User: The target is phosphinothricin acetyltransferase from Chromatiales: MEHTTITFEERLLEPQDFARRIGRVAARYPWLVLEENGKTIGYAYASEWKSRSAFRYTVESSIYLHPQAPRRQDCGKVLYGRLLSLLAREGYHKVIAAVTQPNDASMALHHGFGFVTAGYFHEVGYKFHDWIDVAYLELGLEKPSNGVY

The starting antibody Fv, numbered sequentially along each chain: VH: EVQLQESGPSLVKPSQTLSLTCSVTGDSNPFLAYSWIRKFPGNKLEYMGYIQFTGRTYYHPSLKSRISITRDTSKNQHYLQLSSVTTEDTATYYCANHDSDYWGEGTLVTVSA VL: DIVLTQSPATLSVTPGDSVSLSCRASQSVASNLHWYQQKSHESPRLLIKYASTRESGIPSRFSGSGSGTDFTLSINSVETEDFGMYFCQQVFTAHRTFGGGTKLEIK

Predicted complex (target, then binder):
């Protein structure tokens, strides 16, 4: 990776609601931005999976890469790998990713890190007048020991 | 370009432990998962298991009492150990990245007295 | 465990023919199905990932289709270098099970 930078920043903000959501998530969970030559080409972040305290060691992860990002899969591996490494260092136990179907590129990226399918839900999403399947993938960040972190 | 290469003994006696090394070159990404697969005489492929970048493993249930997959990230290597082998473990053993787009050349291991 | 059944076991064709190879899963794997080619004394080569996405560098005469339980690998106008074994693999569960293979041979 020659000219990519991973930073917390709010420079590449989509719709106004998206910018507001980033602010709330960034206060509690890592957000990484991948830049090339000053332009944001992707981002990855963690967020709360479930609000109950029993789930505090489990996070949801998300990654986005610009469709025209050069060497998109390689950039994805670097960006997501850094997020997952940060989450492991922070003591999280499990990462959940929700991948809308079809999305072979995202499935390949997640599988490359060793995520496995934990669930497949049919027609639980709705976009552009179509019902959308969602795959839920999981990755363990370290082996359980006495249940203490 | 990513290259994988298996190494280890080609002959193992029954009841011993088969030990193989997979060396990875051309890929310095420490966050990838790696797999072991074997091909039996008669062209049957068996997925044995994988190791994630965190060190967590998955083992096929038929093997999980006998298999161990470990890694050394400083050497960019991962290792297969299969204990209590029998002649039915005679196979060509492959390592691959978990995406399965890069495979080693394979190494034939014969289990024979 | 998910069982993958490939058919036919052997397919004899003349170069230039178009063929279809079948893989049937014992339960749905959605689109989590890969196809590999393996020639004698070589390692498996990934052809198609996630049922229909051709791997980089694979000729356009190879294509995959299907979802759920029924999957097809199609080779349009078989070339002499295409002869060998073809395997499907499900990647829906951590077991990542392979099918028994189809041998494509010259007639």
């Amino acid at each position: 990776m020659e000219h990519t930078t991973i930073t917390f920043e709010e420079r590449l903000l989509e719709p106004q609601d998206f910018a507001r959501r980033i602010g709330r998530v960034a206060a509690r969970y890592p957000w990484l931005v991948l830049e090339e030559n000053g332009k944001t080409i992707g981002y990855a972040y963690a967020s709360e999976w479930k609000s109950r305290s029993a789930f505090r060691y489990t996070v949801e992860s998300s990654i986005y890469l610009h469709p025209q990002a050069p060497r998109r899969q390689d950039c994805g591996k670097v960006l997501y790998g850094r997020l997952l490494s940060l989450l492991a260092r922070e003591g999280y136990h499990k990462v959940i990713a929700a991948v809308t179907q079809p999305n072979d590129a995202s499935m390949a990226l997640h599988h490359g890190f060793g995520f496995v399918t934990a669930g497949y839900f049919h027609e639980v999403g709705y976009k552009f007048h179509d019902w959308i399947d969602v795959a839920y993938l999981e990755l363990g960040l370290e082996k359980p020991s006495n249940g203490v972190y | 370009e990513v290259q994988l290469q298996e190494s280890g003994p080609s002959l193992v006696k029954p009841s011993q432990t088969l030990s193989l090394t997979c060396s990875v070159t051309g890929d310095s990404n420490p966050f990838l998962a790696y797999s072991w697969i074997r091909k039996f005489p008669g062209n049957k492929l068996e997925y044995m298991g994988y190791i994630q970048f965190t060190g967590r493993t998955y083992y096929h249930p038929s093997l999980k009492s006998r298999i161990s997959i470990t890694r050394d990230t400083s050497k960019n290597q991962h290792y297969l150990q299969l204990s209590s082998v029998t002649t039915e473990d005679t196979a060509t053993y492959y390592c691959a990245n978990h995406d399965s787009d890069y495979w080693g050349e394979g190494t034939l291991v014969t289990v024979s007295a | 465990d998910i069982v993958l059944t490939q058919s036919p076991a052997t397919l004899s064709v003349t170069p230039g023919d178009s063929v279809s190879l079948s893989c049937r899963a014992s339960q749905s794997v959605a689109s989590n199905l890969h196809w590999y080619q393996q020639k004698s004394h070589e390692s498996p080569r990934l052809l198609i990932k996630y049922a229909s996405t051709r791997e980089s560098g694979i000729p356009s005469r190879f294509s995959g289709s299907g979802s759920g339980t029924d999957f097809t690998l199609s080779i349009n106008s078989v070339e002499t270098e295409d002869f060998g074994m073809y395997f499907c693999q499900q990647v829906f569960t951590a077991h990542r099970t392979f099918g028994g293979g189809t041998k494509l041979e010259i007639k």

All structures and binding effects here are computed, not measured.

Does mutating heavy tyrosine 50 to glutamine and heavy threonine 54 to proline improve affinity?

Model: Yes, predicted affinity improves greatly. Heavy Pro54 gives up threonine's hydrogen bond to the backbone of target Gly140 but rests against Leu141, Glu142 and Tyr149. Heavy Gln50 loses tyrosine's contact with target Val116, while heavy Phe53 gains target Ser85 and Leu141. The CDR-H2 loop may fit more snugly, though neither mutation can be credited alone. This becomes the parent sequence.

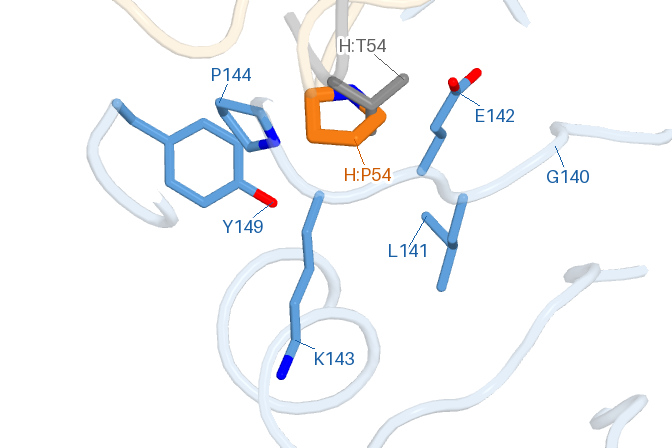
Heavy threonine 54 to proline near target Leu141, Glu142 and Tyr149, with the old side chain gray, the new orange and the target blue. These views use one predicted model apiece and draw its polar contacts as dashes; the text follows the consensus of the predictions, so the two can differ.

User: Could heavy phenylalanine 31 to tyrosine, heavy aspartate 99 to asparagine and light phenylalanine 92 to aspartate cost the binder some grip?

Model: Yes, the predicted grip loosens sharply, and no reliable pose emerges. In the parent sequence, heavy Phe31 touches target Gly81 and Phe113, heavy Asp99 forms a salt bridge with target Lys77, and light Phe92 lies against target Thr117 and Tyr120. Replacing that last ring with a charge is one plausible cause.

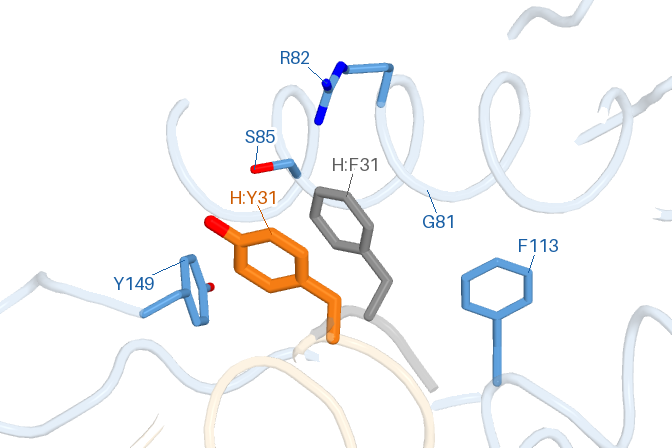
Heavy phenylalanine 31 to tyrosine, overlaid on the parent pose near target Gly81 and Phe113.

User: Do heavy phenylalanine 31 to alanine, heavy histidine 98 to phenylalanine and light phenylalanine 92 to glutamate leave binding unchanged?

Model: No, predicted binding falls steeply, with no trustworthy pose. Two contacting rings disappear, and phenylalanine cannot make heavy His98's hydrogen bond to target Lys77. Any of these losses could matter.

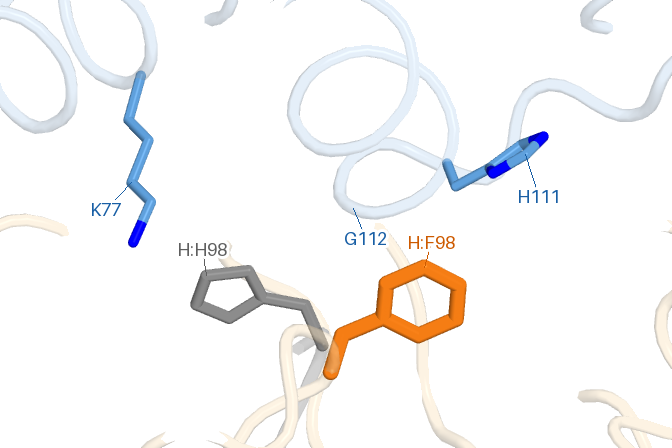
Heavy histidine 98 to phenylalanine near target Lys77, His111 and Gly112.

User: Is affinity higher with heavy proline 54 to threonine and light arginine 96 to histidine?

Model: No, computed affinity drops greatly, and the pose is uncertain. Heavy Pro54's packing with target Leu141, Glu142 and Tyr149 may be missed, yet the starting design accommodates threonine. Light Arg96 only grazes target His111, so the contacts don't settle the cause.

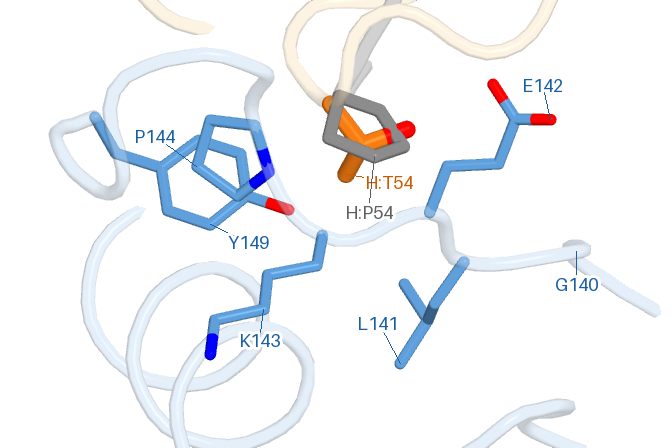
Heavy proline 54 to threonine near target Leu141, Glu142 and Tyr149.

User: Could heavy histidine 98 to glutamine, light tyrosine 50 to serine and light phenylalanine 92 to tyrosine weaken the grip?

Model: Yes, the modelled grip is far looser, without a dependable pose. Light Tyr50 in CDR-L2 covers target Asp104, Met107, Ala108 and His111 along a helix, and hydrogen-bonds to His111. Serine is probably too small to span that surface, though the other mutations also alter contacting residues.

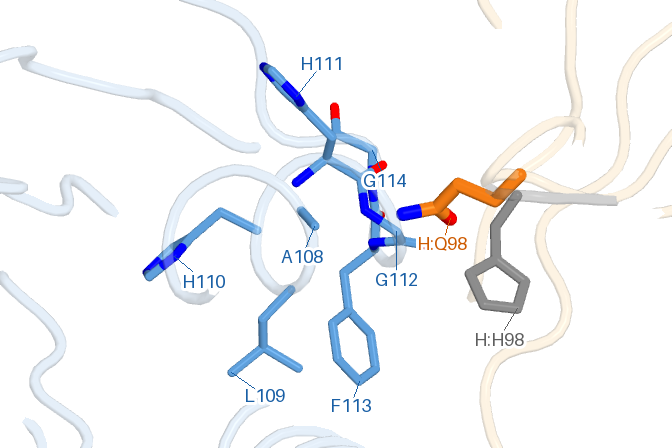
Heavy histidine 98 to glutamine, overlaid on the parent pose near target His111 and Gly112.

User: Does binding stay the same with heavy leucine 32 to tryptophan, heavy arginine 56 to phenylalanine, heavy histidine 98 to phenylalanine and light tyrosine 50 to serine?

Model: No, predicted binding goes far down, and no clear pose remains. Tryptophan may crowd heavy Leu32's place against target Lys77 and Phe113. Heavy Phe56 cannot keep arginine's salt bridge to target Glu142, and the other two mutations recur from earlier weakened designs.

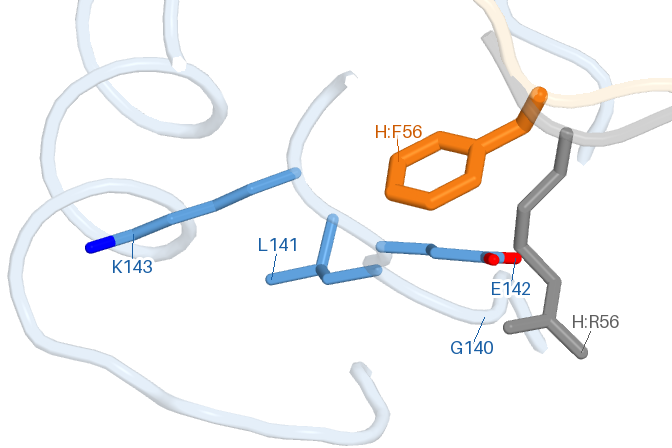
Heavy arginine 56 to phenylalanine, overlaid on the parent pose near target Gly140 and Glu142.

User: Do heavy phenylalanine 53 to glutamate and light alanine 30 to tryptophan improve affinity?

Model: No, expected affinity drops sharply, leaving the pose unresolved. Heavy Phe53 nestles against target Leu84, Ser85 and Leu141, a largely greasy patch that probably disfavors a charge. Light Ala30 already touches target Tyr120, so tryptophan may lack room.

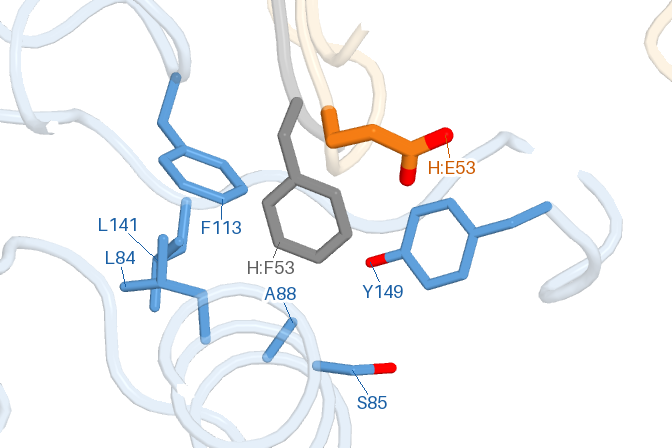
Heavy phenylalanine 53 to glutamate, overlaid on the parent pose near target Leu84, Ser85 and Leu141.

User: Could heavy phenylalanine 31 to serine and light tyrosine 50 to tryptophan cost some grip?

Model: Yes, the predicted grip loosens. Heavy Ser31 makes no lasting contact, and heavy Phe53 takes over target Gly81 and Phe113 while leaving Leu141. Light Trp50 covers the same helix as tyrosine but loses the hydrogen bond to target His111.

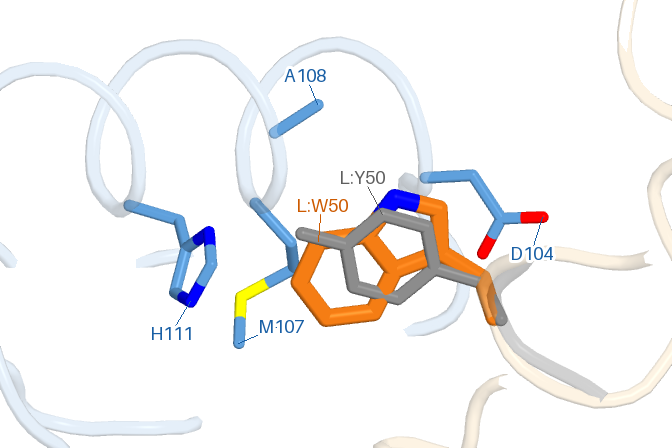
Light tyrosine 50 to tryptophan near target Asp104, Met107, Ala108 and His111.

User: Is binding unchanged by heavy alanine 33 to threonine, heavy glutamine 52 to leucine, light asparagine 32 to isoleucine and light phenylalanine 92 to tyrosine?

Model: No, computed binding goes down despite new contacts. Heavy Thr33 adds a hydrogen bond to target Gly112, heavy Leu52 still touches target Gly114, and light Ile32 packs against target Met107 and Thr117. However, light Tyr92 loses target Tyr120 and light Ala94 loses target Val116, suggesting a poorer fit along the strand.

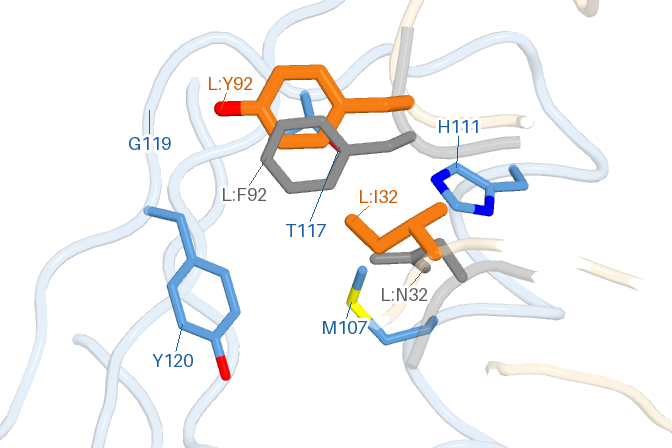
Light phenylalanine 92 to tyrosine and light asparagine 32 to isoleucine near target Met107, Thr117 and Tyr120.

User: Does affinity rise with heavy arginine 56 to lysine and light tyrosine 50 to tryptophan?

Model: No, predicted affinity drops greatly, with no convincing pose. Lysine keeps the charge but may not reproduce heavy Arg56's fit against target Gly140 and Glu142. Light Trp50 again removes the tyrosine hydroxyl beside target His111.

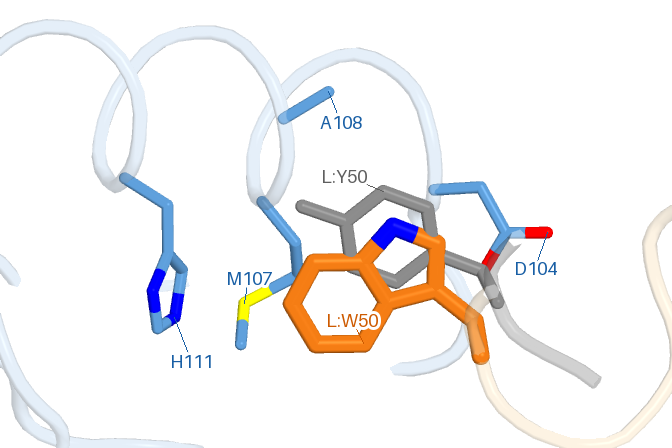
Light tyrosine 50 to tryptophan near target Asp104, Met107, Ala108 and His111.

User: Could heavy glutamine 50 to tyrosine, heavy phenylalanine 53 to leucine and heavy aspartate 99 to asparagine loosen the grip?

Model: No, the predicted grip tightens. Heavy Asn99 in CDR-H3 trades the salt bridge with target Lys77 for packing and a backbone hydrogen bond at Ala108, so that charge pair appears dispensable. Heavy Leu53 moves to target Tyr149, heavy Pro54 picks up target Leu84, and heavy Tyr50 only brushes the target. Together they form the new parent sequence.

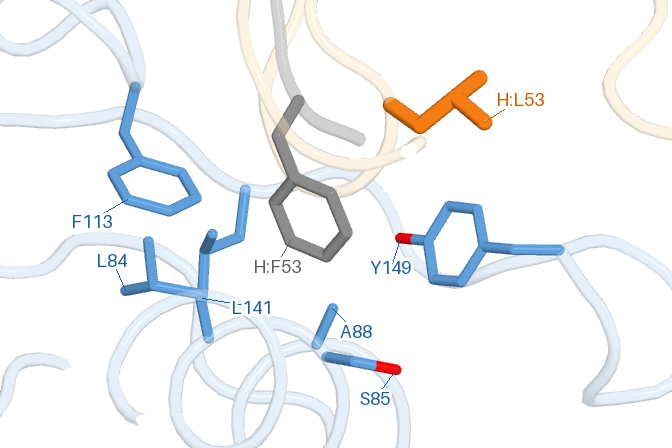
Heavy phenylalanine 53 to leucine near target Leu84, Ser85, Leu141 and Tyr149.

User: Do heavy phenylalanine 31 to tyrosine, heavy asparagine 99 to tryptophan and light asparagine 32 to tyrosine leave binding unchanged?

Model: No, modelled binding falls steeply, and no pose is reliable. Heavy Asn99 sits against target Ala108, and light Asn32 skims target Met107 and His111. Two large rings may overcrowd this helix, though heavy Tyr31's share is unknown.

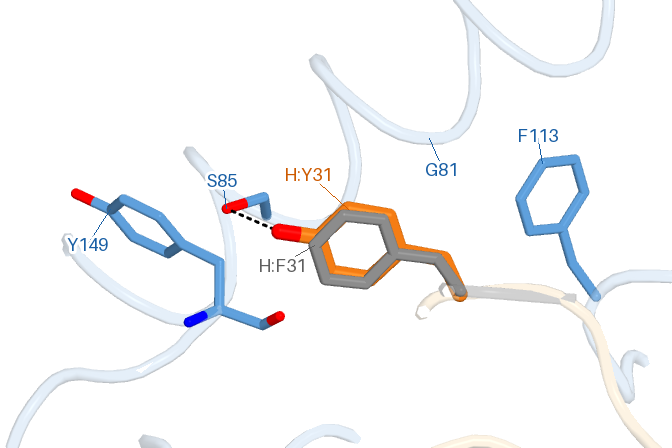
Heavy phenylalanine 31 to tyrosine near target Gly81, Ser85, Phe113 and Tyr149.

User: Does affinity improve with heavy phenylalanine 31 to tyrosine, glutamine 52 to isoleucine, proline 54 to threonine and histidine 98 to asparagine, all in the heavy chain?

Model: Yes, predicted affinity improves. Heavy Tyr31 gains target Arg82 and leaves Tyr149. Heavy Ile52 swaps a hydrogen bond to target Phe113 for hydrophobic packing with Leu139. Heavy Thr54 and Asn98 hydrogen-bond to the target backbone at Leu141 and His111, respectively. Heavy Tyr31 and Thr54 both appear in weakened designs too, so their value probably depends on the accompanying residues. All four mutations enter the parent sequence.

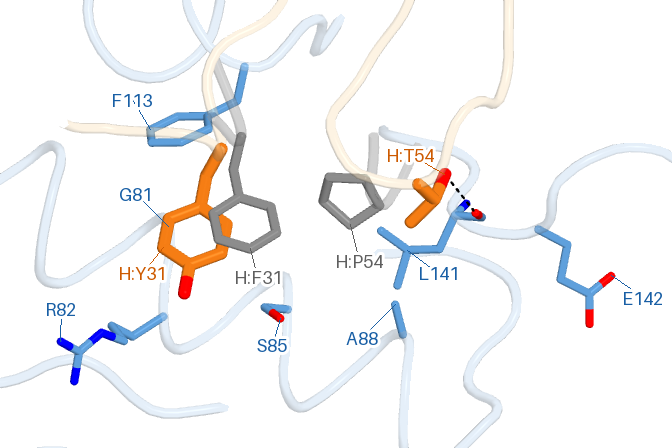
Heavy phenylalanine 31 to tyrosine and heavy proline 54 to threonine near target Arg82, Phe113 and Leu141.

User: Could heavy arginine 56 to glycine, heavy asparagine 98 to tryptophan and light phenylalanine 92 to glutamine cost some grip?

Model: Yes, the computed grip loosens greatly and the pose shifts. Heavy Gly56 loses arginine's packing, and heavy Trp98 touches target His111 without asparagine's hydrogen bond. Light Gln92 keeps the backbone bond to target Thr117 but no longer packs against it or Tyr120, suggesting the ring matters.

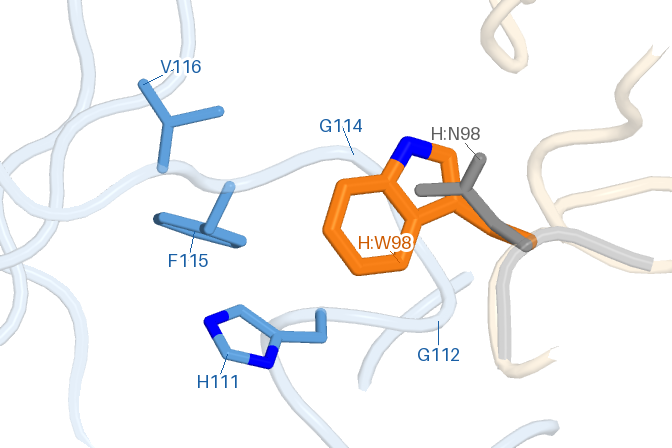
Heavy asparagine 98 to tryptophan near target His111, Gly112 and Gly114.

User: Is binding the same with heavy tyrosine 31 to phenylalanine, heavy isoleucine 52 to glutamine and heavy asparagine 99 to aspartate?

Model: No, predicted binding goes far down. Heavy Phe31 loses target Arg82, and heavy Asp99 leaves target Ala108 for the Lys77 salt bridge and a hydrogen bond to Gly112. Heavy Gln52 adds a hydrogen bond to target Gly114. The extra polar contacts may not repay the cost of shedding water.

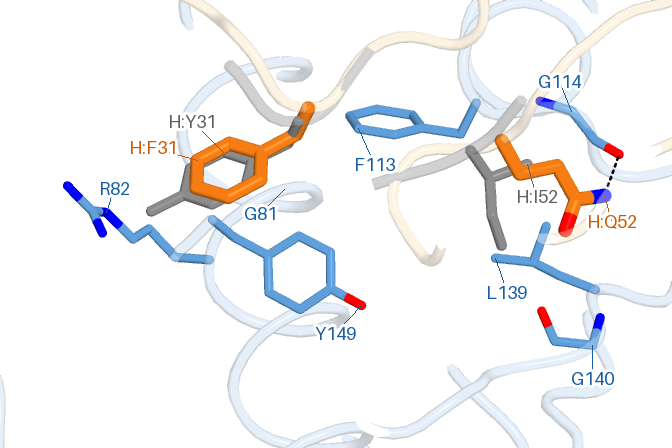
Heavy tyrosine 31 to phenylalanine and heavy isoleucine 52 to glutamine near target Arg82, Gly114 and Leu139.

User: Which design is best overall, and what does this target want?

Model: The last parent sequence, predicted to bind far better than the start: VH: EVQLQESGPSLVKPSQTLSLTCSVTGDSNPYLAYSWIRKFPGNKLEYMGYIILTGRTYYHPSLKSRISITRDTSKNQHYLQLSSVTTEDTATYYCANNNSDYWGEGTLVTVSA VL: DIVLTQSPATLSVTPGDSVSLSCRASQSVASNLHWYQQKSHESPRLLIKYASTRESGIPSRFSGSGSGTDFTLSINSVETEDFGMYFCQQVFTAHRTFGGGTKLEIK

It differs by heavy Tyr31, Ile52, Leu53, Asn98 and Asn99. Heavy positions 50 and 54 are back to their starting residues.

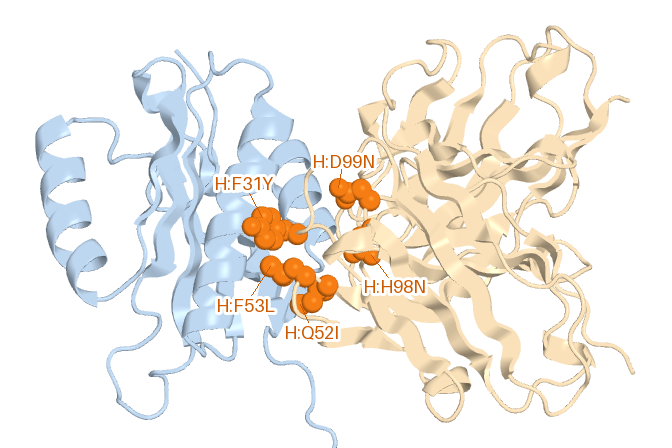
The final complex, with the target pale blue, the binder pale orange and side chains that differ from the start as orange spheres.

No mutation is tested alone, so these preferences are inferences. The predictions favor a ring at heavy 31 against target Gly81 and Phe113, hydrophobic residues at heavy 52 and 53 against target Leu139 and Leu84, and arginine at heavy 56 beside target Glu142. At heavy 98 and 99, they favor small neutral amides that hydrogen-bond to the target backbone at His111 and Ala108. They also favor keeping light Tyr50 on the target's Asp104 to His111 helix and light Phe92 against target Thr117 and Tyr120.

They disfavor shrinking heavy 31 or light 50, placing acids at heavy 53 or light 92, and forcing large rings into heavy 32, 98 and 99 or light 30 and 32.